Interviewer: An aspartate sits directly beside a leucine on one helix of this site, putting a charge at the edge of a greasy patch. The target is a DUF2249 domain-containing protein from Chromatiales, and the binder is a nanobody, numbered sequentially along its chain.

Target: MEIRLDVRDLPPPEPMQQVLDRLPELAPGDLLRMLHRRDPYPLYPILKDMGFAHTVRHRLEVPFEILIWRADGPVPDAVRNEQPGAGS

Starting nanobody: QLQLVESGGGLVQPGGSLRLSCEASGFTFSTNYGGWYRQAPGKQRELVAYITRRDRTFYADSVKGRFTISRDNAKNTVYLQMNSLRPEDTAIYYCAKLQFEYNDNLTRYWGKGTPVTVSS

How should I read your answers?

Designer: Every structure and change in binding is computed, not measured. Each step makes substitutions in the parent, the best binder so far.

Interviewer: The binder's Asp104, in CDR3, rests against target Pro12. Is D104G expected to enhance or reduce affinity?

Designer: Expected to do neither, so the parent stays. Glycine only grazes target Met16 and Pro42, which suggests the Pro12 contact is worth little.

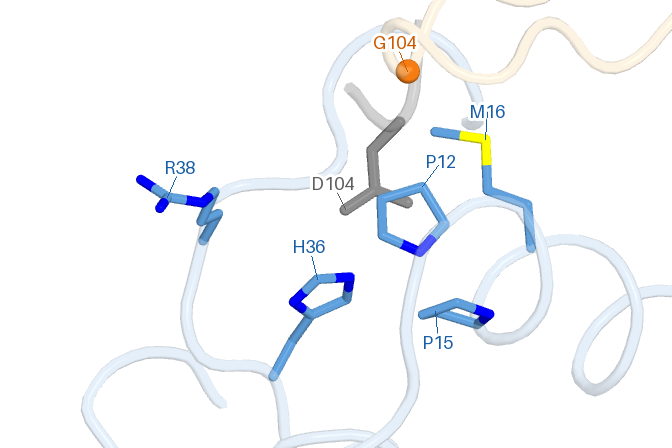
D104G is shown near target Pro12, Met16 and Arg38, with the old side chain gray, the new one orange and target residues blue. Here and below, any dashes link polar atoms that lie close in one sampled model; some don't hold up in repeat predictions, and the text doesn't count them.

Interviewer: In CDR2, Tyr50 lies on target Met50, while Arg56 meets target Pro24 and pairs with Glu25. What is your verdict on Y50V+R56Y?

Designer: Very unfavourable; predicted binding falls sharply. No reliable bound arrangement emerges. Losing both aromatic packing and a salt bridge could explain it, but their effects can't be separated.

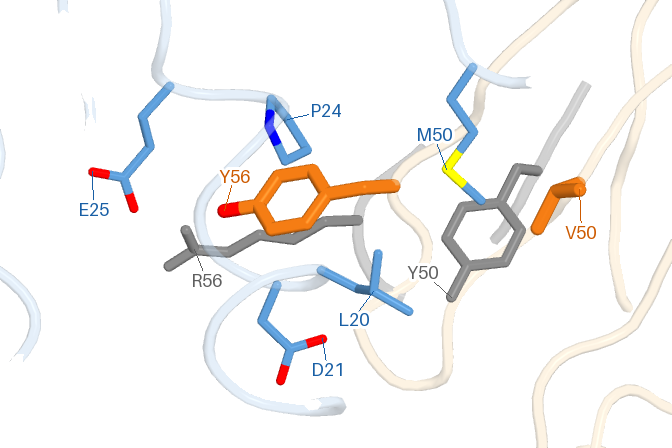
Y50V+R56Y is shown with target Pro24, Glu25 and Met50.

Interviewer: Arg108 in CDR3 forms a salt bridge with target Asp49. With R108D, is binding tightened or loosened?

Designer: Greatly loosened, by the look of the prediction, and the binder can't be placed with confidence. Reversing the charge probably turns attraction to Asp49 into repulsion.

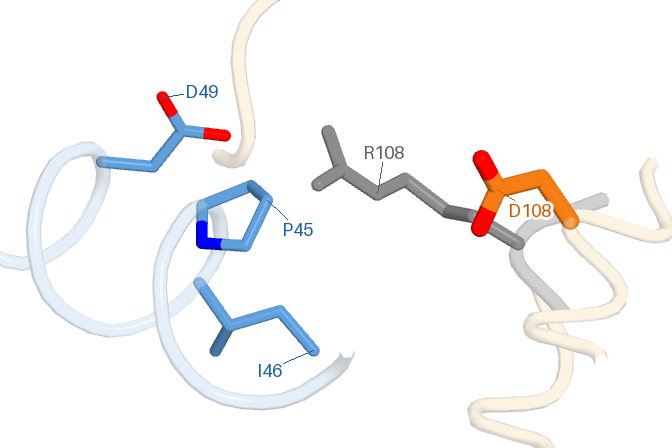
R108D is shown with target Pro45, Ile46 and Asp49.

Interviewer: Leu106 in CDR3 sits against target Pro42 and Ile46. Should L106I enhance or reduce affinity?

Designer: It is expected to enhance it, and joins the parent. Isoleucine keeps both contacts and adds target Met16 and Leu43, while binder Arg53 settles against target Asp21. Branching nearer the backbone seems to suit this hydrophobic patch between helices.

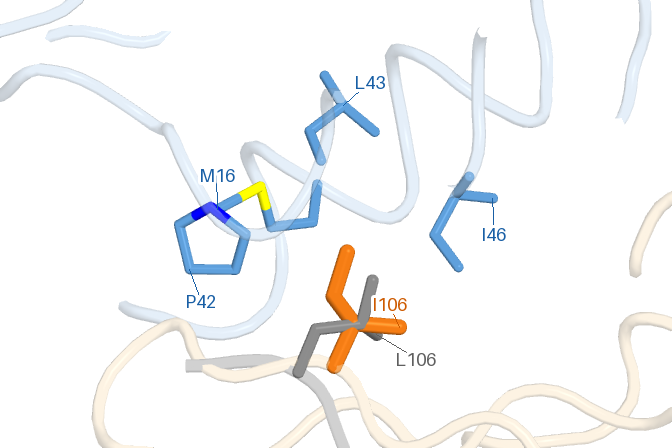
L106I is shown with target Met16, Pro42, Leu43 and Ile46.

Interviewer: Binder Arg56 now leans on target Pro24, and Arg108 lies along target Ile46 while pairing with Asp49. How do you judge R56Y+R108Y?

Designer: Unfavourable; modelled binding goes down. Tyr56 still meets Pro24, but Tyr108 only brushes Ile46 and Asp49. Binder Tyr33 and Arg54 also lose polar bonds to target Asp21. The missing Asp49 salt bridge is a plausible cause, though it isn't isolated here.

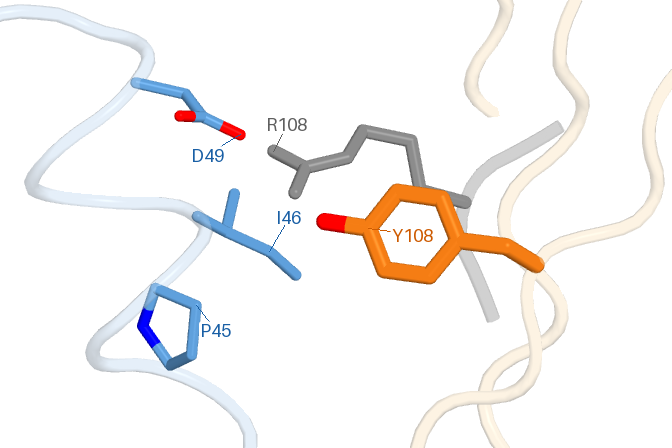
R108Y is shown with target Pro45, Ile46 and Asp49.

Interviewer: In this parent, Asp104 touches target Pro12 and Met16 and pairs with Arg38. Does D104E tighten or loosen binding?

Designer: Seemingly neither, as computed, so it isn't kept. The longer glutamate retains only Pro12, implying that the bridge to Arg38 contributes little.

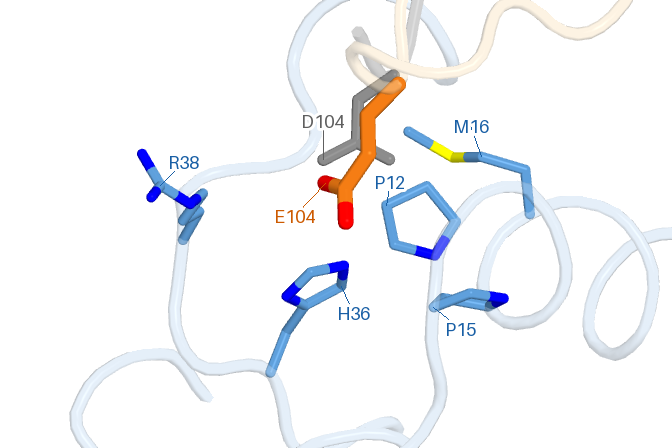
D104E is shown with target Pro12, Met16 and Arg38.

Interviewer: Tyr33 in CDR1 covers target Gln17 and Leu20, hydrogen-bonding to Asp21 and the Gln17 backbone. Arg53 in CDR2 bonds to Gln17 and forms salt bridges with target Glu14 and Asp21. Is Y33H+R53K likely to be enhancing or reducing?

Designer: Expected to be reducing. His33 keeps the packing without the hydrogen bonds, and Lys53 keeps only the Gln17 bond. Binder Thr52 gains a bond to Asp21, but apparently can't make up for thinning the polar network at both positions.

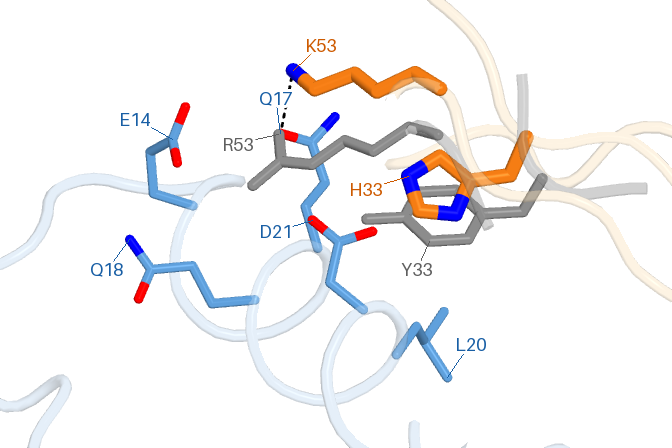
Y33H+R53K is shown with target Glu14, Gln17, Leu20 and Asp21.

Interviewer: Tyr102 in CDR3 lies over target Pro12 and Pro13. What verdict does Y102V get?

Designer: Neutral; predicted binding is flat and the parent stands. Valine hardly reaches Pro12, so covering this proline loop with a ring looks optional.

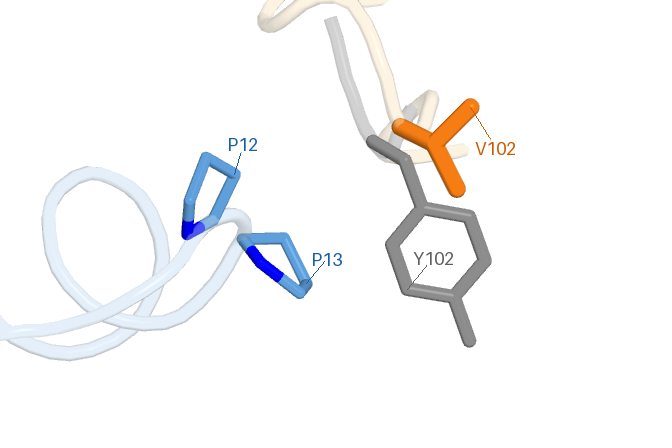
Y102V is shown with target Pro12 and Pro13.

Interviewer: Thr52 in CDR2 touches target Pro24, and Leu98 in CDR3 touches target Leu20 and Ile46. Is binding tighter or looser with T52R+L98F?

Designer: Looser, in the model. Arg52 reaches Pro24 and bonds to the backbone of target Asp21, but Phe98 finds no lasting contact, and binder Arg53 and Arg54 each lose an Asp21 interaction. Either crowding around that aspartate or the lost leucine packing could be responsible.

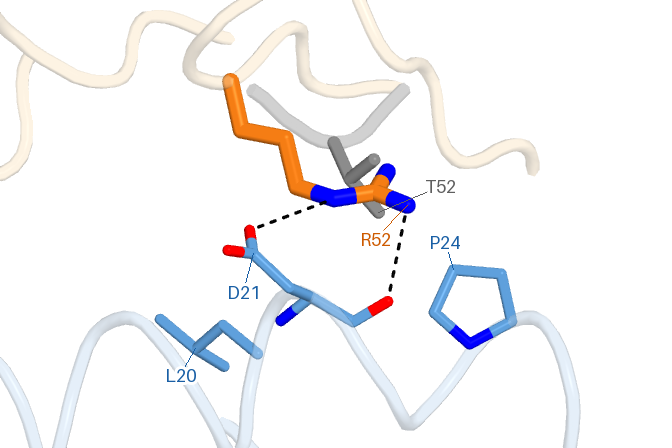
T52R is shown with target Leu20, Asp21 and Pro24.

Interviewer: Y33H+R108N replaces the tyrosine bonded to target Gln17 and Asp21 and the arginine paired with target Asp49. Enhancing or reducing?

Designer: Expected to be strongly reducing. There is no dependable pose to inspect. Neutral asparagine can't form the salt bridge, which fits the earlier losses at position 108, though histidine may contribute.

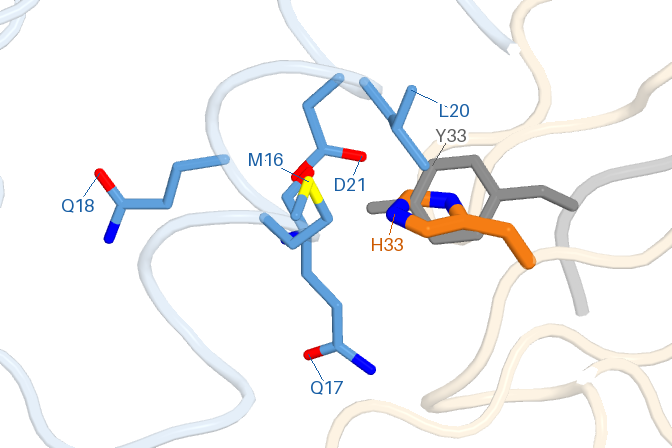
Y33H is shown with target Gln17, Leu20 and Asp21.

Interviewer: What is the verdict on T52A+R53S? It shrinks the threonine on target Pro24 and the arginine engaging target Glu14, Gln17 and Asp21.

Designer: Neutral; computed binding holds level, and the pair isn't adopted. Ala52 skims target Leu20 and Asp21, while Ser53 hydrogen-bonds to Asp21 through both backbone and side chain. Those bonds may compensate for the lost salt bridges.

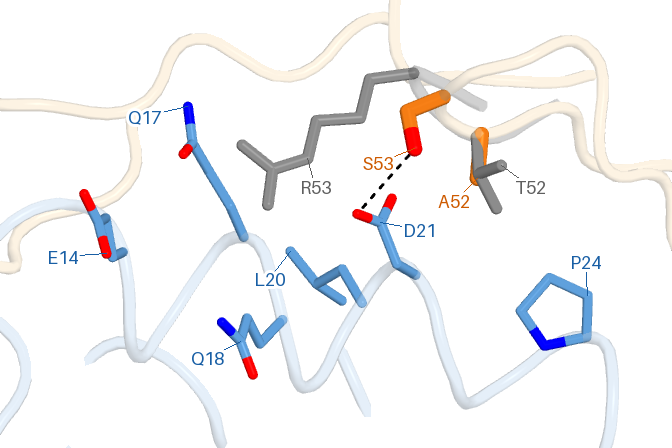
T52A+R53S is shown with target Glu14, Gln17, Asp21 and Pro24.

Interviewer: Phe100 in CDR3 nestles among target Pro13, Met16, Gln17 and Leu20. Does F100M tighten or loosen the hold?

Designer: Apparently neither, in the prediction, so the parent is unchanged. Methionine keeps Gln17 and Leu20, suggesting that a flexible hydrophobic chain can stand in for the ring.

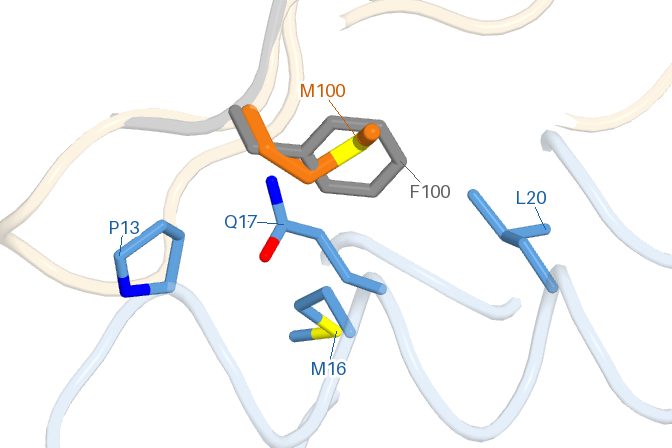
F100M is shown with target Pro13, Met16, Gln17 and Leu20.

Interviewer: Y33D puts an acid in place of the tyrosine that covers target Leu20 and bonds to Gln17 and Asp21. Would affinity be enhanced or reduced?

Designer: Neither is expected, and tyrosine stays. Asp33 scarcely touches Leu20, and binder Arg53 loses its bridge to Asp21, while binder Thr52 gains a hydrogen bond there. The contacts don't readily explain this tolerance, which cautions against blaming position 33 alone for the earlier paired losses.

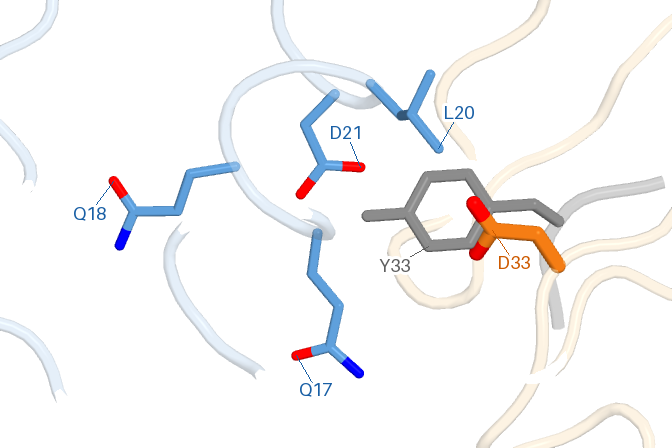
Y33D is shown with target Gln17, Leu20 and Asp21.

Interviewer: Phe58 in CDR2 lies on target Phe52 in the starting design, but in this parent it only grazes target Arg70. Your verdict on F58L?

Designer: Very favourable; predicted binding rises greatly, making this the parent. Leucine fits against target Pro24 and Phe52, although binder Tyr50 loses target Leu20 and binder Arg54 loses its Asp21 bridge. The smaller side chain probably settles into a hydrophobic spot that the rigid ring fits poorly.

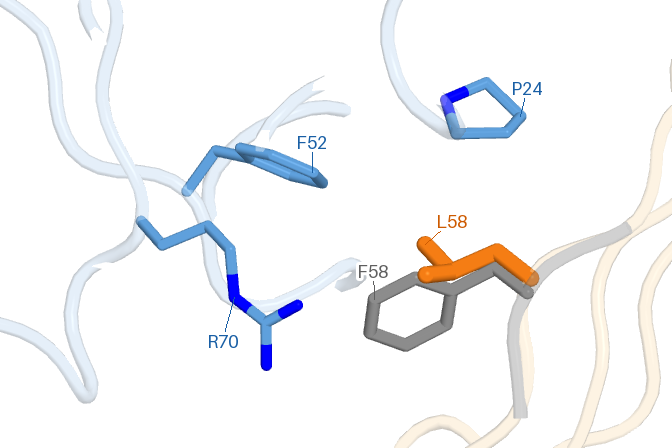
F58L is shown with target Pro24, Phe52 and Arg70.

Interviewer: In CDR3, Glu101 just brushes target Pro13, and Asn103 target Pro12. With E101Y+N103S, is binding tightened or loosened?

Designer: Tightened, going by the model, and both carry forward. The new residues still only skim those prolines, so their own contacts don't explain it. Elsewhere, binder Leu98 gains target Leu20, binder Ile106 trades target Leu43 for Pro42, and binder Arg54 regains Asp21. The loop may be seated differently.

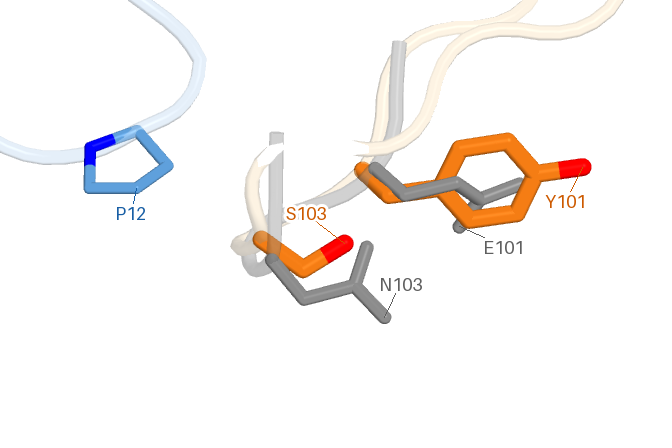
E101Y+N103S is shown with target Pro12.

Interviewer: Binder Arg53 pairs with target Glu14 and Asp21, and Arg108 with target Asp49. Do you expect R53Y+R108V to enhance or reduce affinity?

Designer: A large reduction is expected. Tyr53 hardly meets Asp21, and Val108 touches only target Ile46. Binder Arg45 picks up Asp49 and binder Arg56 pairs with target Glu25, without rescuing the design. Removing positive charges facing this acidic surface is the likely cost.

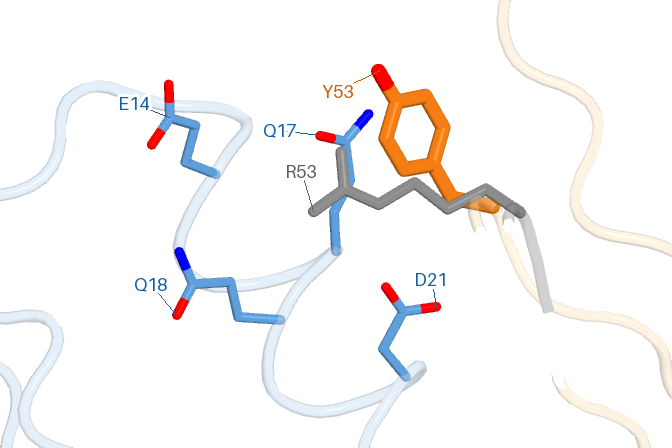
R53Y is shown with target Glu14, Gln17 and Asp21.

Interviewer: Binder Phe100 still contacts target Pro13, Met16, Gln17 and Leu20, with binder Tyr102 on Pro13. How would you rate F100Y+Y102L?

Designer: Very unfavourable; computed binding drops steeply. Tyr100 keeps the same neighbours and Leu102 grazes the prolines, but binder Tyr33 loses its hold on target Gln17 and Asp21. Since valine is tolerated at 102, I suspect the added hydroxyl at 100 sits badly in a largely nonpolar spot, though the pair can't prove it.

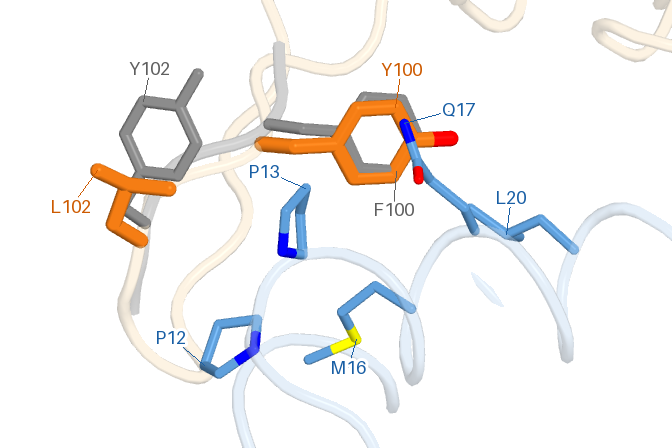
F100Y+Y102L is shown with target Pro12, Pro13, Met16, Gln17 and Leu20.

Interviewer: T52A+F100L changes that same phenylalanine and the threonine now against target Asp21 and Pro24. Tightened or loosened?

Designer: Tightened, as modelled, and both are kept. Leu100 retains all the ring's partners, while Ala52 lightly touches target Leu20 and Asp21. Binder Arg53 gives up target Glu14 and its Gln17 hydrogen bond but gains a backbone bond to Asp21, and binder Arg56 replaces Arg54 in a salt bridge there. Smaller side chains may let CDR2 close around the aspartate, but neither substitution earns the credit alone.

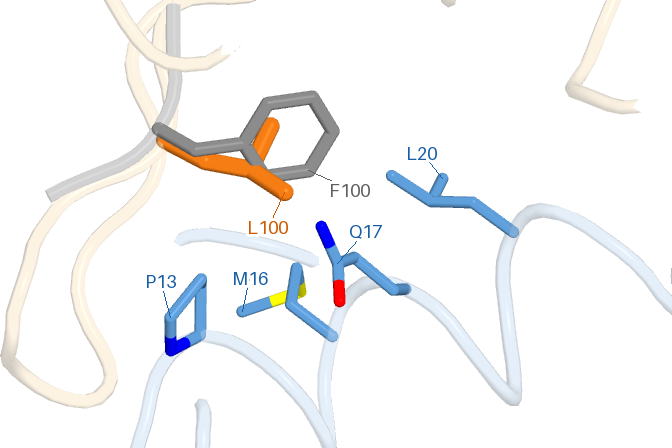
F100L is shown with target Pro13, Met16, Gln17 and Leu20.

Interviewer: Which design comes out best overall?

Designer: The one carrying T52A+F58L+F100L+E101Y+N103S+L106I. It is predicted to bind far better than the start, with a confidently modelled interface.

Its sequence: QLQLVESGGGLVQPGGSLRLSCEASGFTFSTNYGGWYRQAPGKQRELVAYIARRDRTLYADSVKGRFTISRDNAKNTVYLQMNSLRPEDTAIYYCAKLQLYYSDNITRYWGKGTPVTVSS

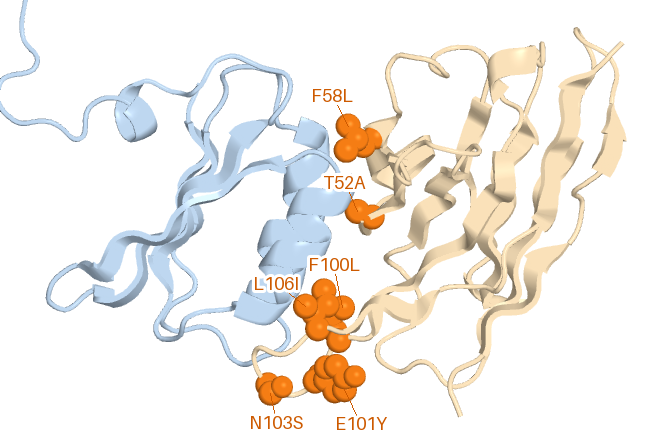
The whole final complex is shown with the target pale blue, the binder pale orange and side chains that differ from the start as orange spheres.

Interviewer: So what does this target want from a binder?

Designer: The predictions favour well-fitted aliphatic side chains on its hydrophobic patches. The clearest cases are binder Leu58 against target Pro24 and Phe52, and binder Ile106 among target Met16, Leu20, Pro42 and Ile46. Binder Leu98 and Leu100 complete the packing around Leu20, though the evidence for them comes from paired substitutions.

They also favour positive charge opposite the target's acids. Binder Arg108 pairs with target Asp49, and every design replacing it fares worse. Target Asp21, the aspartate beside the leucine, is held by binder Tyr33, Arg53 and Arg56, a network that tolerates some rearrangement. Binder positions 102 and 104 look permissive, while Tyr101 and Ser103 help as a pair, perhaps indirectly.

Above all, the predictions argue against an acid at binder position 108. More tentatively, they discourage extra bulk at 52 and 98, a tyrosine at 100, and replacing Tyr50 and Arg56 together.